Engineer: The target is the MD-2-related lipid-recognition domain-containing protein from Chironomus.

Target sequence: MKYLFCLIIALSFGLYQAFWTECPGSGVIGPDSITSPNCTIDRCRVTRGQLLSADILVTWSGSHSELRTRITAFLLGIGINLPIDYPFDNVCNVLMLPDGSSLSCPTVPNVQNRIPLEMLISSAYPAMNNARVQVDFFDGSERVACGLLTAVDIL

Starting minibinder: QVDLVNLENLTPENLEEFEEFFEEFEEQFEEFEEADEKGEVSPEERRIMMFWFEVFMEIAEIFAEKFGQ

The predicted pose of the binder on its target:
Amino acid sequence: MKYLFCLIIALSFGLYQAFWTECPGSGVIGPDSITSPNCTIDRCRVTRGQLLSADILVTWSGSHSELRTRITAFLLGIGINLPIDYPFDNVCNVLMLPDGSSLSCPTVPNVQNRIPLEMLISSAYPAMNNARVQVDFFDGSERVACGLLTAVDIL
Amino acid sequence: QVDLVNLENLTPENLEEFEEFFEEFEEQFEEFEEADEKGEVSPEERRIMMFWFEVFMEIAEIFAEKFGQ
Repeated sequence: MKYLFCLIIALSFGLYQAFWTECPGSGVIGPDSITSPNCTIDRCRVTRGQLLSADILVTWSGSHSELRTRITAFLLGIGINLPIDYPFDNVCNVLMLPDGSSLSCPTVPNVQNRIPLEMLISSAYPAMNNARVQVDFFDGSERVACGLLTAVDIL
Repeated sequence: QVDLVNLENLTPENLEEFEEFFEEFEEQFEEFEEADEKGEVSPEERRIMMFWFEVFMEIAEIFAEKFGQ
């Protein structure tokens, strides 16, 4: 029965699909976690006219005075940089400790922060299925963190 | 201006997939224009619709340049 037990464990790990991952080949840190009321274990769904929101936990490797946000939706292989409005265009504006206490930049290396990121998905968006959505944070020209929502539906 | 990335790997098959998506957007854009004429569109909605219109127009231009469409 040891082979059956190993097979069950391997199948269990192989069956998990996460709605987010670190960015493949990026060379930068990923989030410690992403949670979202819009997401199940394997995908995110948002109806047009509603907010897409996420709580992102990141343990920074450096001291960053700026965390400019870039959101790229990949639609049929083409990446589209989406407009982002204040205060989420620079997440220094919304930075927290995990307990929800407000912080400001610069970040502190090896200290976990919480980012409550929100984006209104206007009714003017096209409907789409299985979009990949990449979230980057920049300090000047340096990409300092990257996360990827692997399957996003806009209804 | 819109910023598009990952354009180097486009294929003619991508054009066919995109045309279906573009047709759905055109229907939505026509409904949007009708609503806008009635004063039922907010400035924010107009800004976002014009953003997506420009995205689709630029994608169409790229495919036309690359594949003669």

Analyst: Every structure and outcome here is a computed prediction, with no lab measurement behind it.

Engineer: The first candidate carries E45I and I59N. In the binder's second helix, E45 grazes target S122 to A124, and I59 rests on target I78. What happens?

Analyst: Predicted binding is weaker, so the start remains the template, the best design so far. I45 is still marginal, N59 nearly loses I78, and binder D3 releases target N81. A polar amide probably suits that hydrophobic spot poorly.

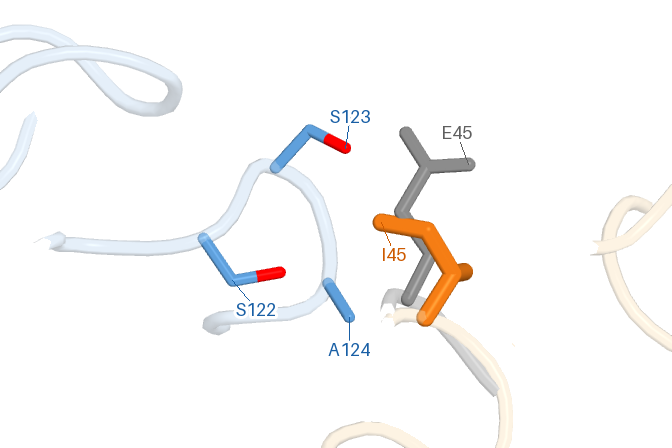
E45I beside target S122, S123 and A124, with the old side chain gray, the new one orange and the target's residues blue. Only one of the repeated predictions is pictured each time, with dashes for its possible hydrogen bonds; the description keeps to bonds found in a majority of the models.

Engineer: What about N6I, F21I and I59M? N6, in the binder's strand, hydrogen-bonds to the backbone of target G77. F21, in the first helix, meets target L75, P126 and M128, and I59 meets I78.

Analyst: Computed binding holds level, and the template stays. I6 and I21 make only glancing contact, while M59 keeps I78. Binder L7 gains target F74 and a backbone bond to G77, perhaps offsetting the losses.

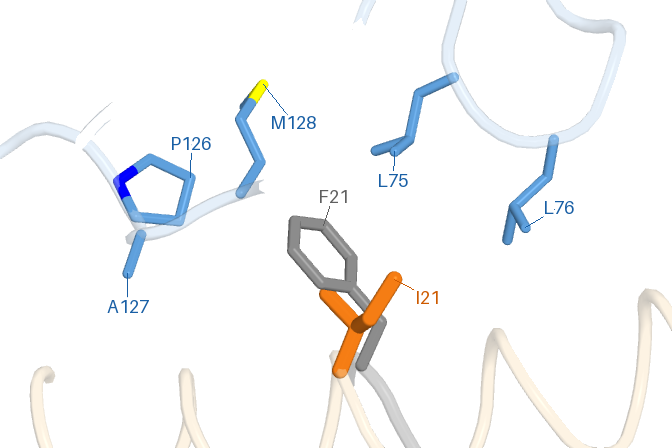
F21I near target L75, L76, P126 and M128.

Engineer: And L4I with N6I? L4 lies against target I80, and N6 bonds to target G77.

Analyst: No real change is predicted, so neither is kept. Both isoleucines only brush the target. Binder L7 again bonds to G77 but leaves target I78, an apparently even trade.

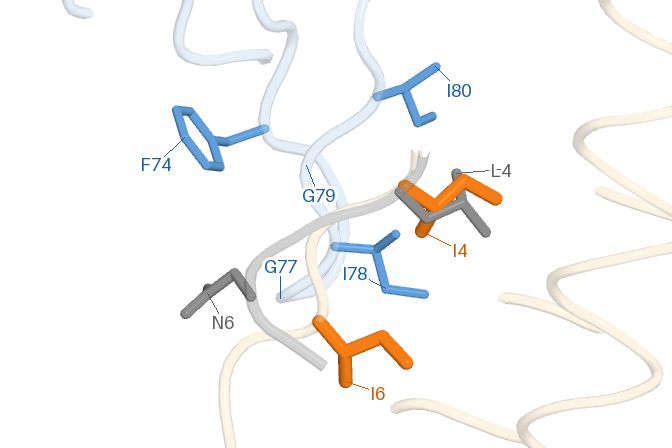
L4I and N6I along target G77 to I80.

Engineer: Next come V5Y and I59M. V5 pairs its backbone with target G79, and I59 touches target I78.

Analyst: Predicted binding is stronger, and this becomes the template. Y5 keeps the pairing and reaches target T72, while M59 spans target L76 and I78. Binder I62 and F63 also meet I78. The longer side chains plausibly cover more hydrophobic surface, though neither mutation is isolated.

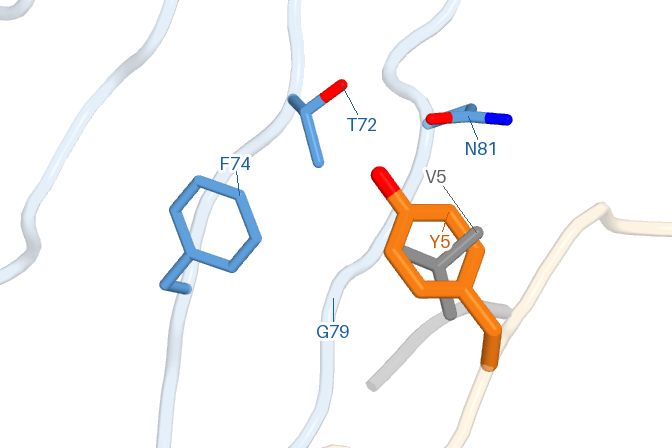
V5Y near target T72, F74 and G79.

Engineer: On that template, how do L4I, N6I and L7A fare? L4 contacts target I78 and I80, and N6 skims G77. L7, in the following loop, touches target F74, G77 and I78, with a backbone bond to G77.

Analyst: This is a better predicted binder, and all three carry forward. I4 keeps both contacts, I6 stays peripheral, and A7 retains F74 and the backbone bond. Binder E8 gains its own backbone bond to G77 and a salt bridge to target R132. Alanine may let the loop settle closer, but the other two mutations were neutral only on a different template, so credit is uncertain.

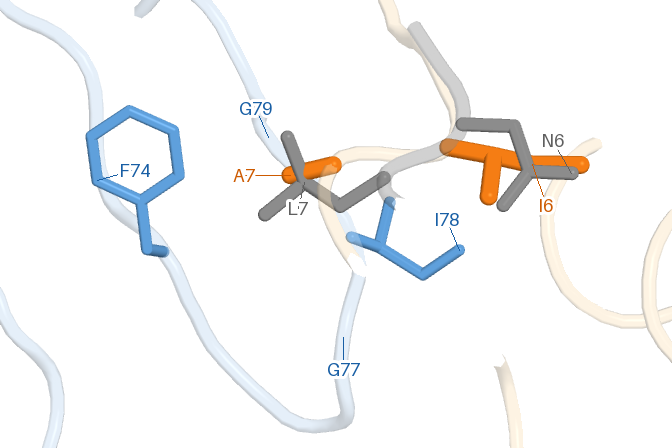
L7A and N6I near target F74, G77 and I78.

Engineer: What of E19K, E24D and P43E, helix positions with no lasting hold on the target?

Analyst: Predicted binding is essentially unchanged, and the template stands. The replacements also stay clear of the target, which probably explains it.

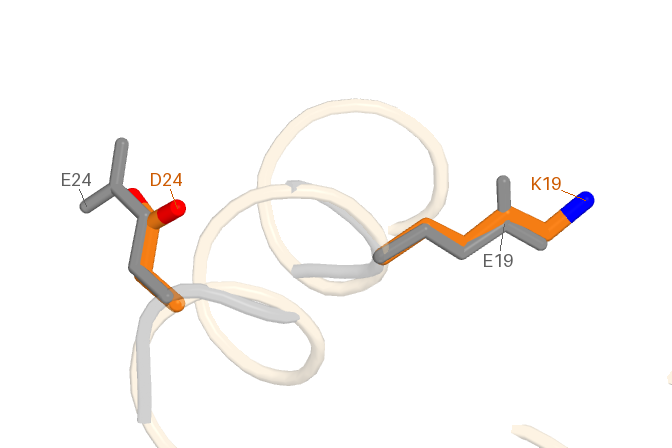
E19K and E24D, with no target residue close enough to draw.

Engineer: Then A7W and V55Y? A7 touches target F74 and bonds to G77, while V55, in the second helix, sits on target I80.

Analyst: Computed binding goes down sharply, and both are dropped. The new rings keep those contacts, but binder E8 loses target R132 and binder M59 loses target L76. Either bulky ring could be crowding a close fit.

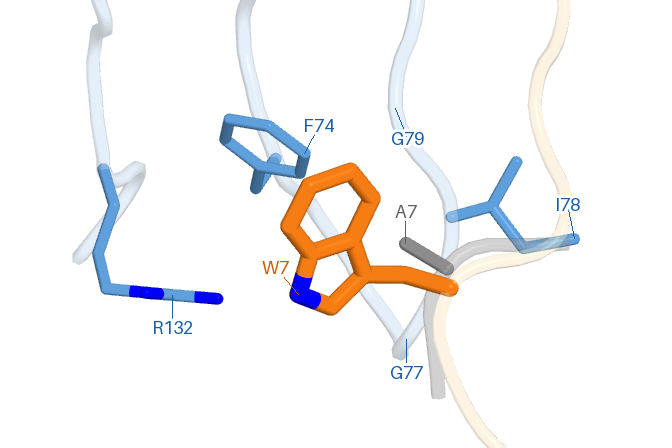
A7W near target F74, G77 and R132.

Engineer: How about E45H and F56H? E45 skirts target S122 to A124, and F56 lies on target P126.

Analyst: The prediction is about level, leaving the template in place. H45 hydrogen-bonds to S123 and contacts A124, and H56 keeps P126. Extra contacts at this edge bring no evident gain.

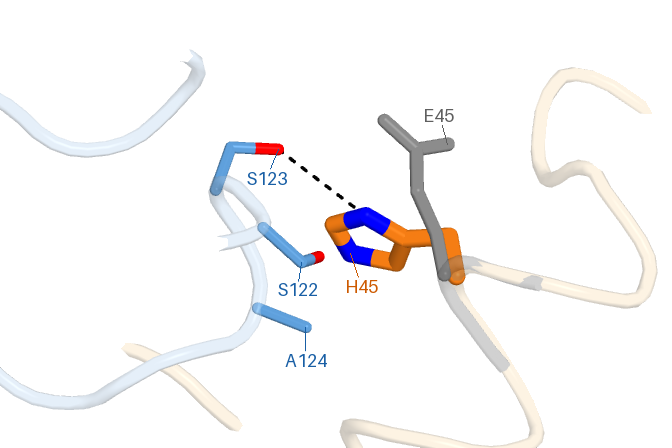
E45H beside target S122, S123 and A124.

Engineer: Consider D3E, E44K and F56V. D3 bonds to target N81, backbone included, E44 sits near the like-charged target D85, and F56 covers target P126.

Analyst: Computed binding hardly moves, so nothing is adopted. E3 keeps the bonds, K44 forms a salt bridge with D85, and V56 loses P126. The gain and loss may cancel, or both may be minor.

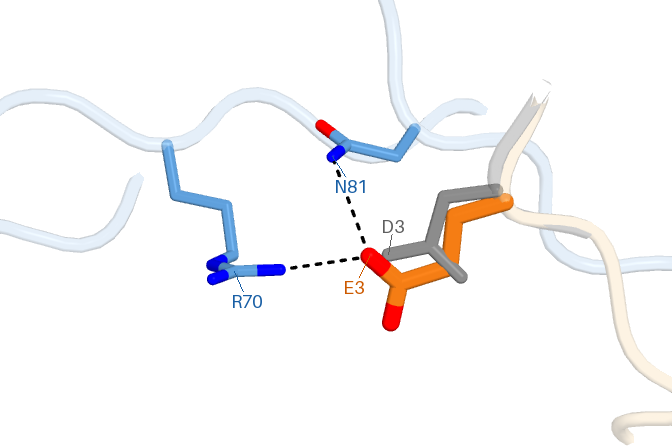
D3E near target R70 and N81.

Engineer: And I6P, E44S and F63Y? I6 grazes target G77 and I78, E44 is near target D85, and F63 brushes target L76 and I78.

Analyst: It is predicted to bind about as well, and the template stays. P6 remains marginal, S44 makes no lasting contact, and Y63 meets I78 and hydrogen-bonds to the L76 backbone. Removing the like-charge pair again shows no net benefit.

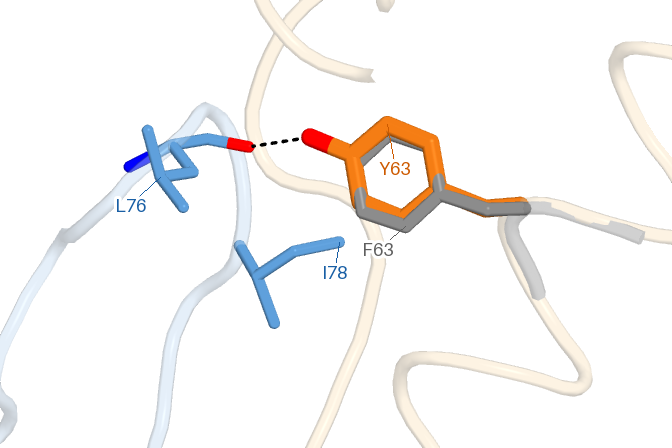
F63Y near target L76 and I78.

Engineer: What do F51Y and F56W do? In the second helix, F51 nestles against target I80, L82 and P83, and F56 against P126.

Analyst: The pair is computed to be unfavorable and is set aside. Y51 bonds to the backbone of target N81 but gives up I80 and L82. W56 keeps P126, while binder F21 loses it. The hydroxyl may draw the ring off its hydrophobic patch, or tryptophan may crowd F21.

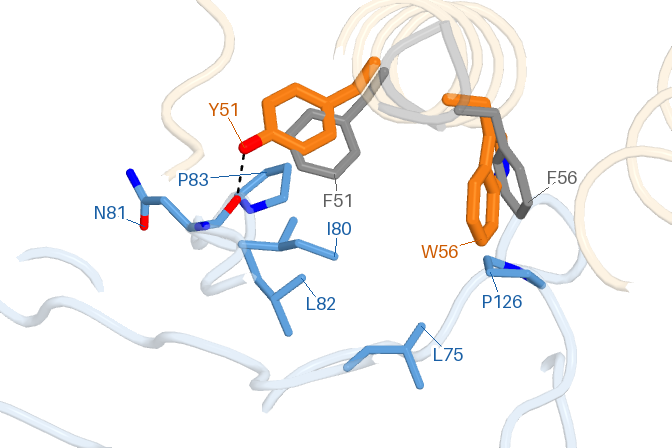
F51Y and F56W near target I80 to P83 and P126.

Engineer: What about Y5F and F21I? Y5 now contacts target F74 and G79, and F21 contacts target L75, P126 and M128.

Analyst: Predicted binding is similar, with no change of template. F5 keeps its partners and adds target T72, so the hydroxyl looks dispensable. I21 loses the ring's contacts, and the structure doesn't explain why that costs so little.

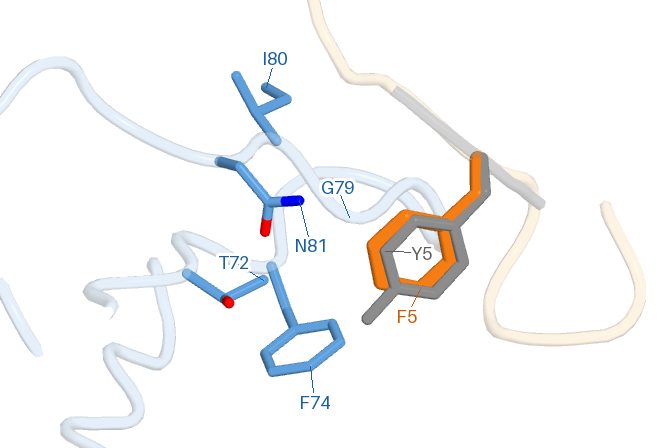
Y5F near target T72, F74 and G79.

Engineer: Take I4L, E8N and F18M. I4 meets target I78 and I80, E8 holds target G77 and R132, and F18, in the first helix, leans on target L76.

Analyst: That makes a poorer predicted binder, which is not kept. L4 and M18 preserve their contacts. N8 keeps the backbone bond to G77, but being uncharged it cannot form the salt bridge, which is the likeliest cost.

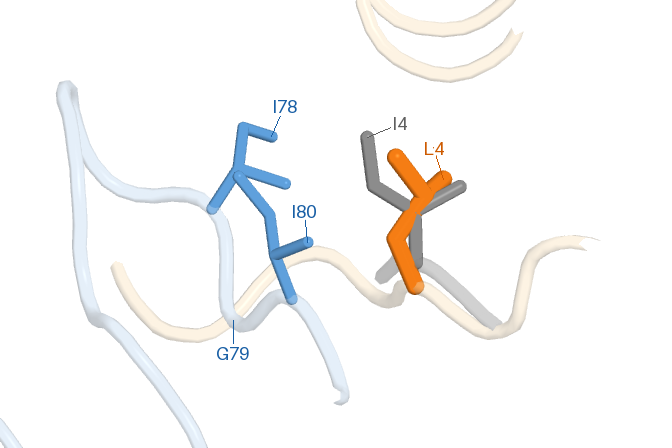
I4L beside target I78, G79 and I80.

Engineer: And V2P, I4L and Y5F? V2 has no stable partner, I4 touches target I78 and I80, and Y5 touches target F74 and G79.

Analyst: Computed binding stays about the same, as does the template. P2 remains free, and L4 and F5 keep the contacts. Leucine seems acceptable here, which points to E8N or F18M in the previous candidate.

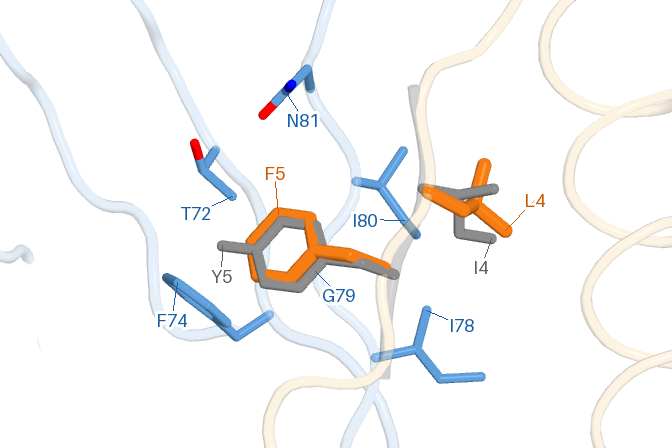
Y5F and I4L near target F74, I78, G79 and I80.

Engineer: How do I4A and F21L compare? I4 lies across target I78 and I80, and F21 across target L75, P126 and M128.

Analyst: Computed binding goes down, so the template holds. A4 loses both isoleucines, L21 keeps only L75, and binder E8 loses its bonds to target G77 and R132. Since candidates with F21I held level, I suspect alanine is too small to anchor the strand.

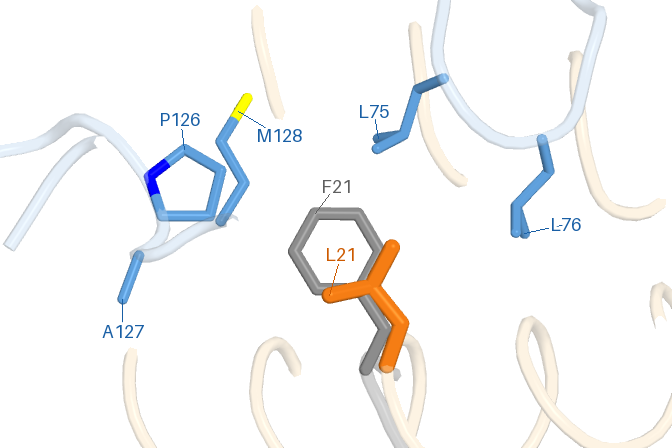
F21L near target L75, P126 and M128.

Engineer: Next are A7K, L10R and R47K. A7 meets target F74 and G77, its loop neighbor L10 covers target G77 and I78, and R47 forms a salt bridge with target D85.

Analyst: Predicted binding is much weaker, and none carries forward. All three replacements make only faint contact, binder I4 loses its partners, and binder E8 loses target R132. Long, positive side chains probably fit badly on hydrophobic surface near that arginine, though the lost D85 bridge may contribute.

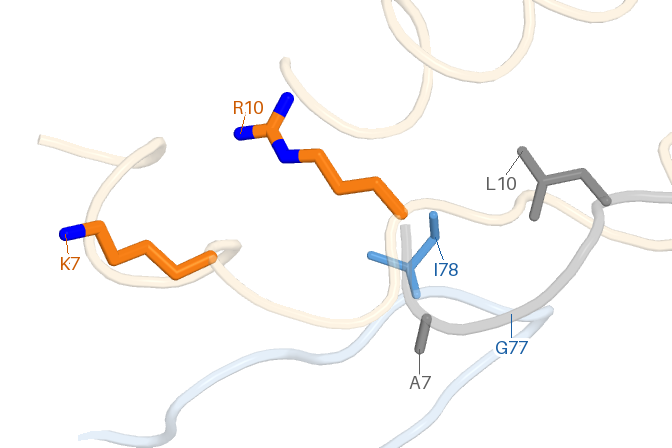
A7K and L10R near target G77 and I78, with the old binder laid onto the new pose.

Engineer: What about E8K, F18L and V55P? E8 bonds to target G77 and R132, F18 touches target L76, and V55 touches target I80.

Analyst: The set is computed to be strongly unfavorable and is discarded. No reliable bound arrangement emerges, so its contacts cannot be read. Lysine could repel R132 and proline could disrupt the second helix, but these effects cannot be separated.

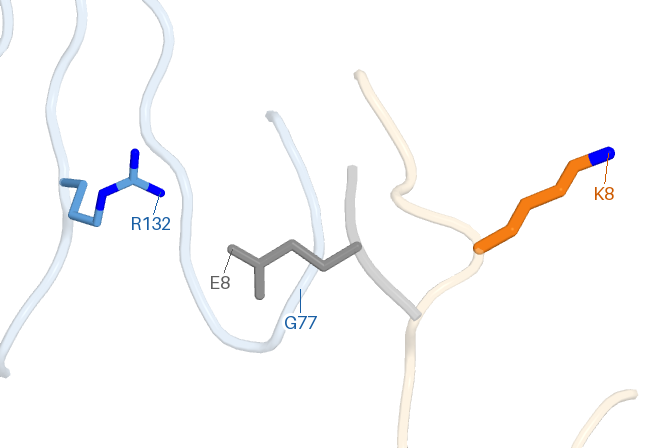
E8K near target G77 and R132, with the variant laid onto the earlier design's pose.

Engineer: And I48V, F51V and M59S? I48 meets target S122, A124 and Y125, F51 meets target I80, L82 and P83, and M59 meets target L76 and I78.

Analyst: Predicted binding is weaker, and the template remains. V48 keeps its partners, but V51 disengages and S59 only skims I78. Binder I4 also loses its hold. Reduced hydrophobic coverage is the likely cause, echoing the candidate with I59N.

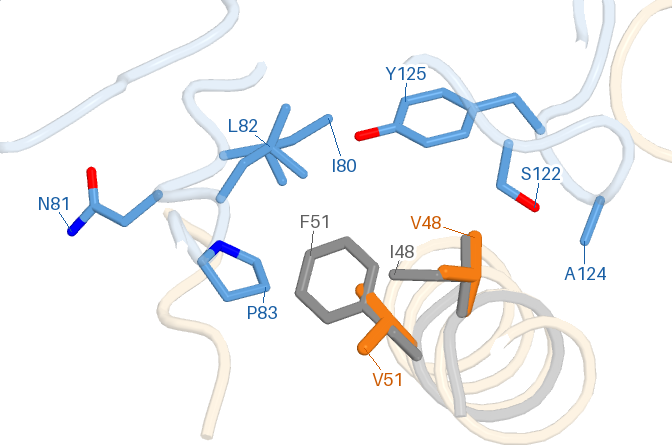
I48V and F51V near target I80, L82, P83, A124 and Y125.

Engineer: What happens with L10Y and F56R? L10 rests on target G77 and I78, and F56 on target P126.

Analyst: This is a far poorer predicted binder and is not adopted. Y10 keeps only I78, R56 leaves P126, and binder E8 loses its bonds to target G77 and R132. F56V lost P126 in a neutral candidate, so that loss alone seems insufficient. Tyrosine may displace the loop, or arginine's charge may be unwelcome.

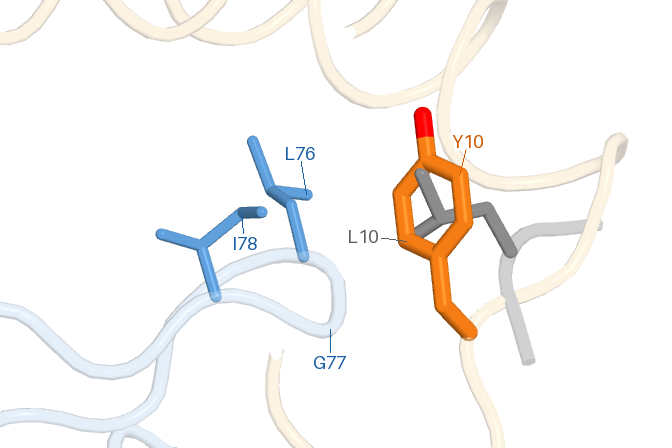
L10Y near target L76, G77 and I78.

Engineer: Which design is best overall?

Analyst: The fifth candidate, which carries L4I, V5Y, N6I, L7A and I59M. Its predicted binding is much stronger than the start's, and its modelled interface is confident.

Final sequence: QVDIYIAENLTPENLEEFEEFFEEFEEQFEEFEEADEKGEVSPEERRIMMFWFEVFMEMAEIFAEKFGQ

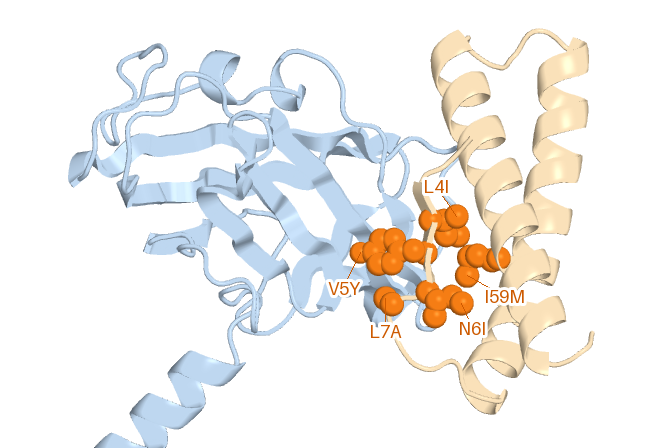
The whole final complex, with the target pale blue, the binder pale orange and side chains that differ from the start as orange spheres.

Engineer: So what does this target want from a binder?

Analyst: The predictions favor a binder strand and loop that pair with the backbone of target G77, G79 and N81, with hydrophobic side chains covering target F74 to P83. On the binder, that suggests isoleucine or leucine at 4, an aromatic ring at 5, alanine at 7, glutamate at 8 facing target R132, and leucine at 10.

In the second helix, they favor phenylalanine at 51, valine at 55 and methionine at 59. Binder Q28 and W52, never varied, engage the target's loop around Y125, and R47 pairs with target D85. Binder positions 6, 21, 44 and 45 appear more tolerant.

Because mutations came in groups, the cautions are inferences. The predictions disfavor bulky or positive replacements at binder 7 and 10, losing the acid at 8, shrinking 4 or 51, tyrosine or proline at 55, and small polar residues at 59. They also give little reason to trade hydrophobic coverage for an extra hydrogen bond.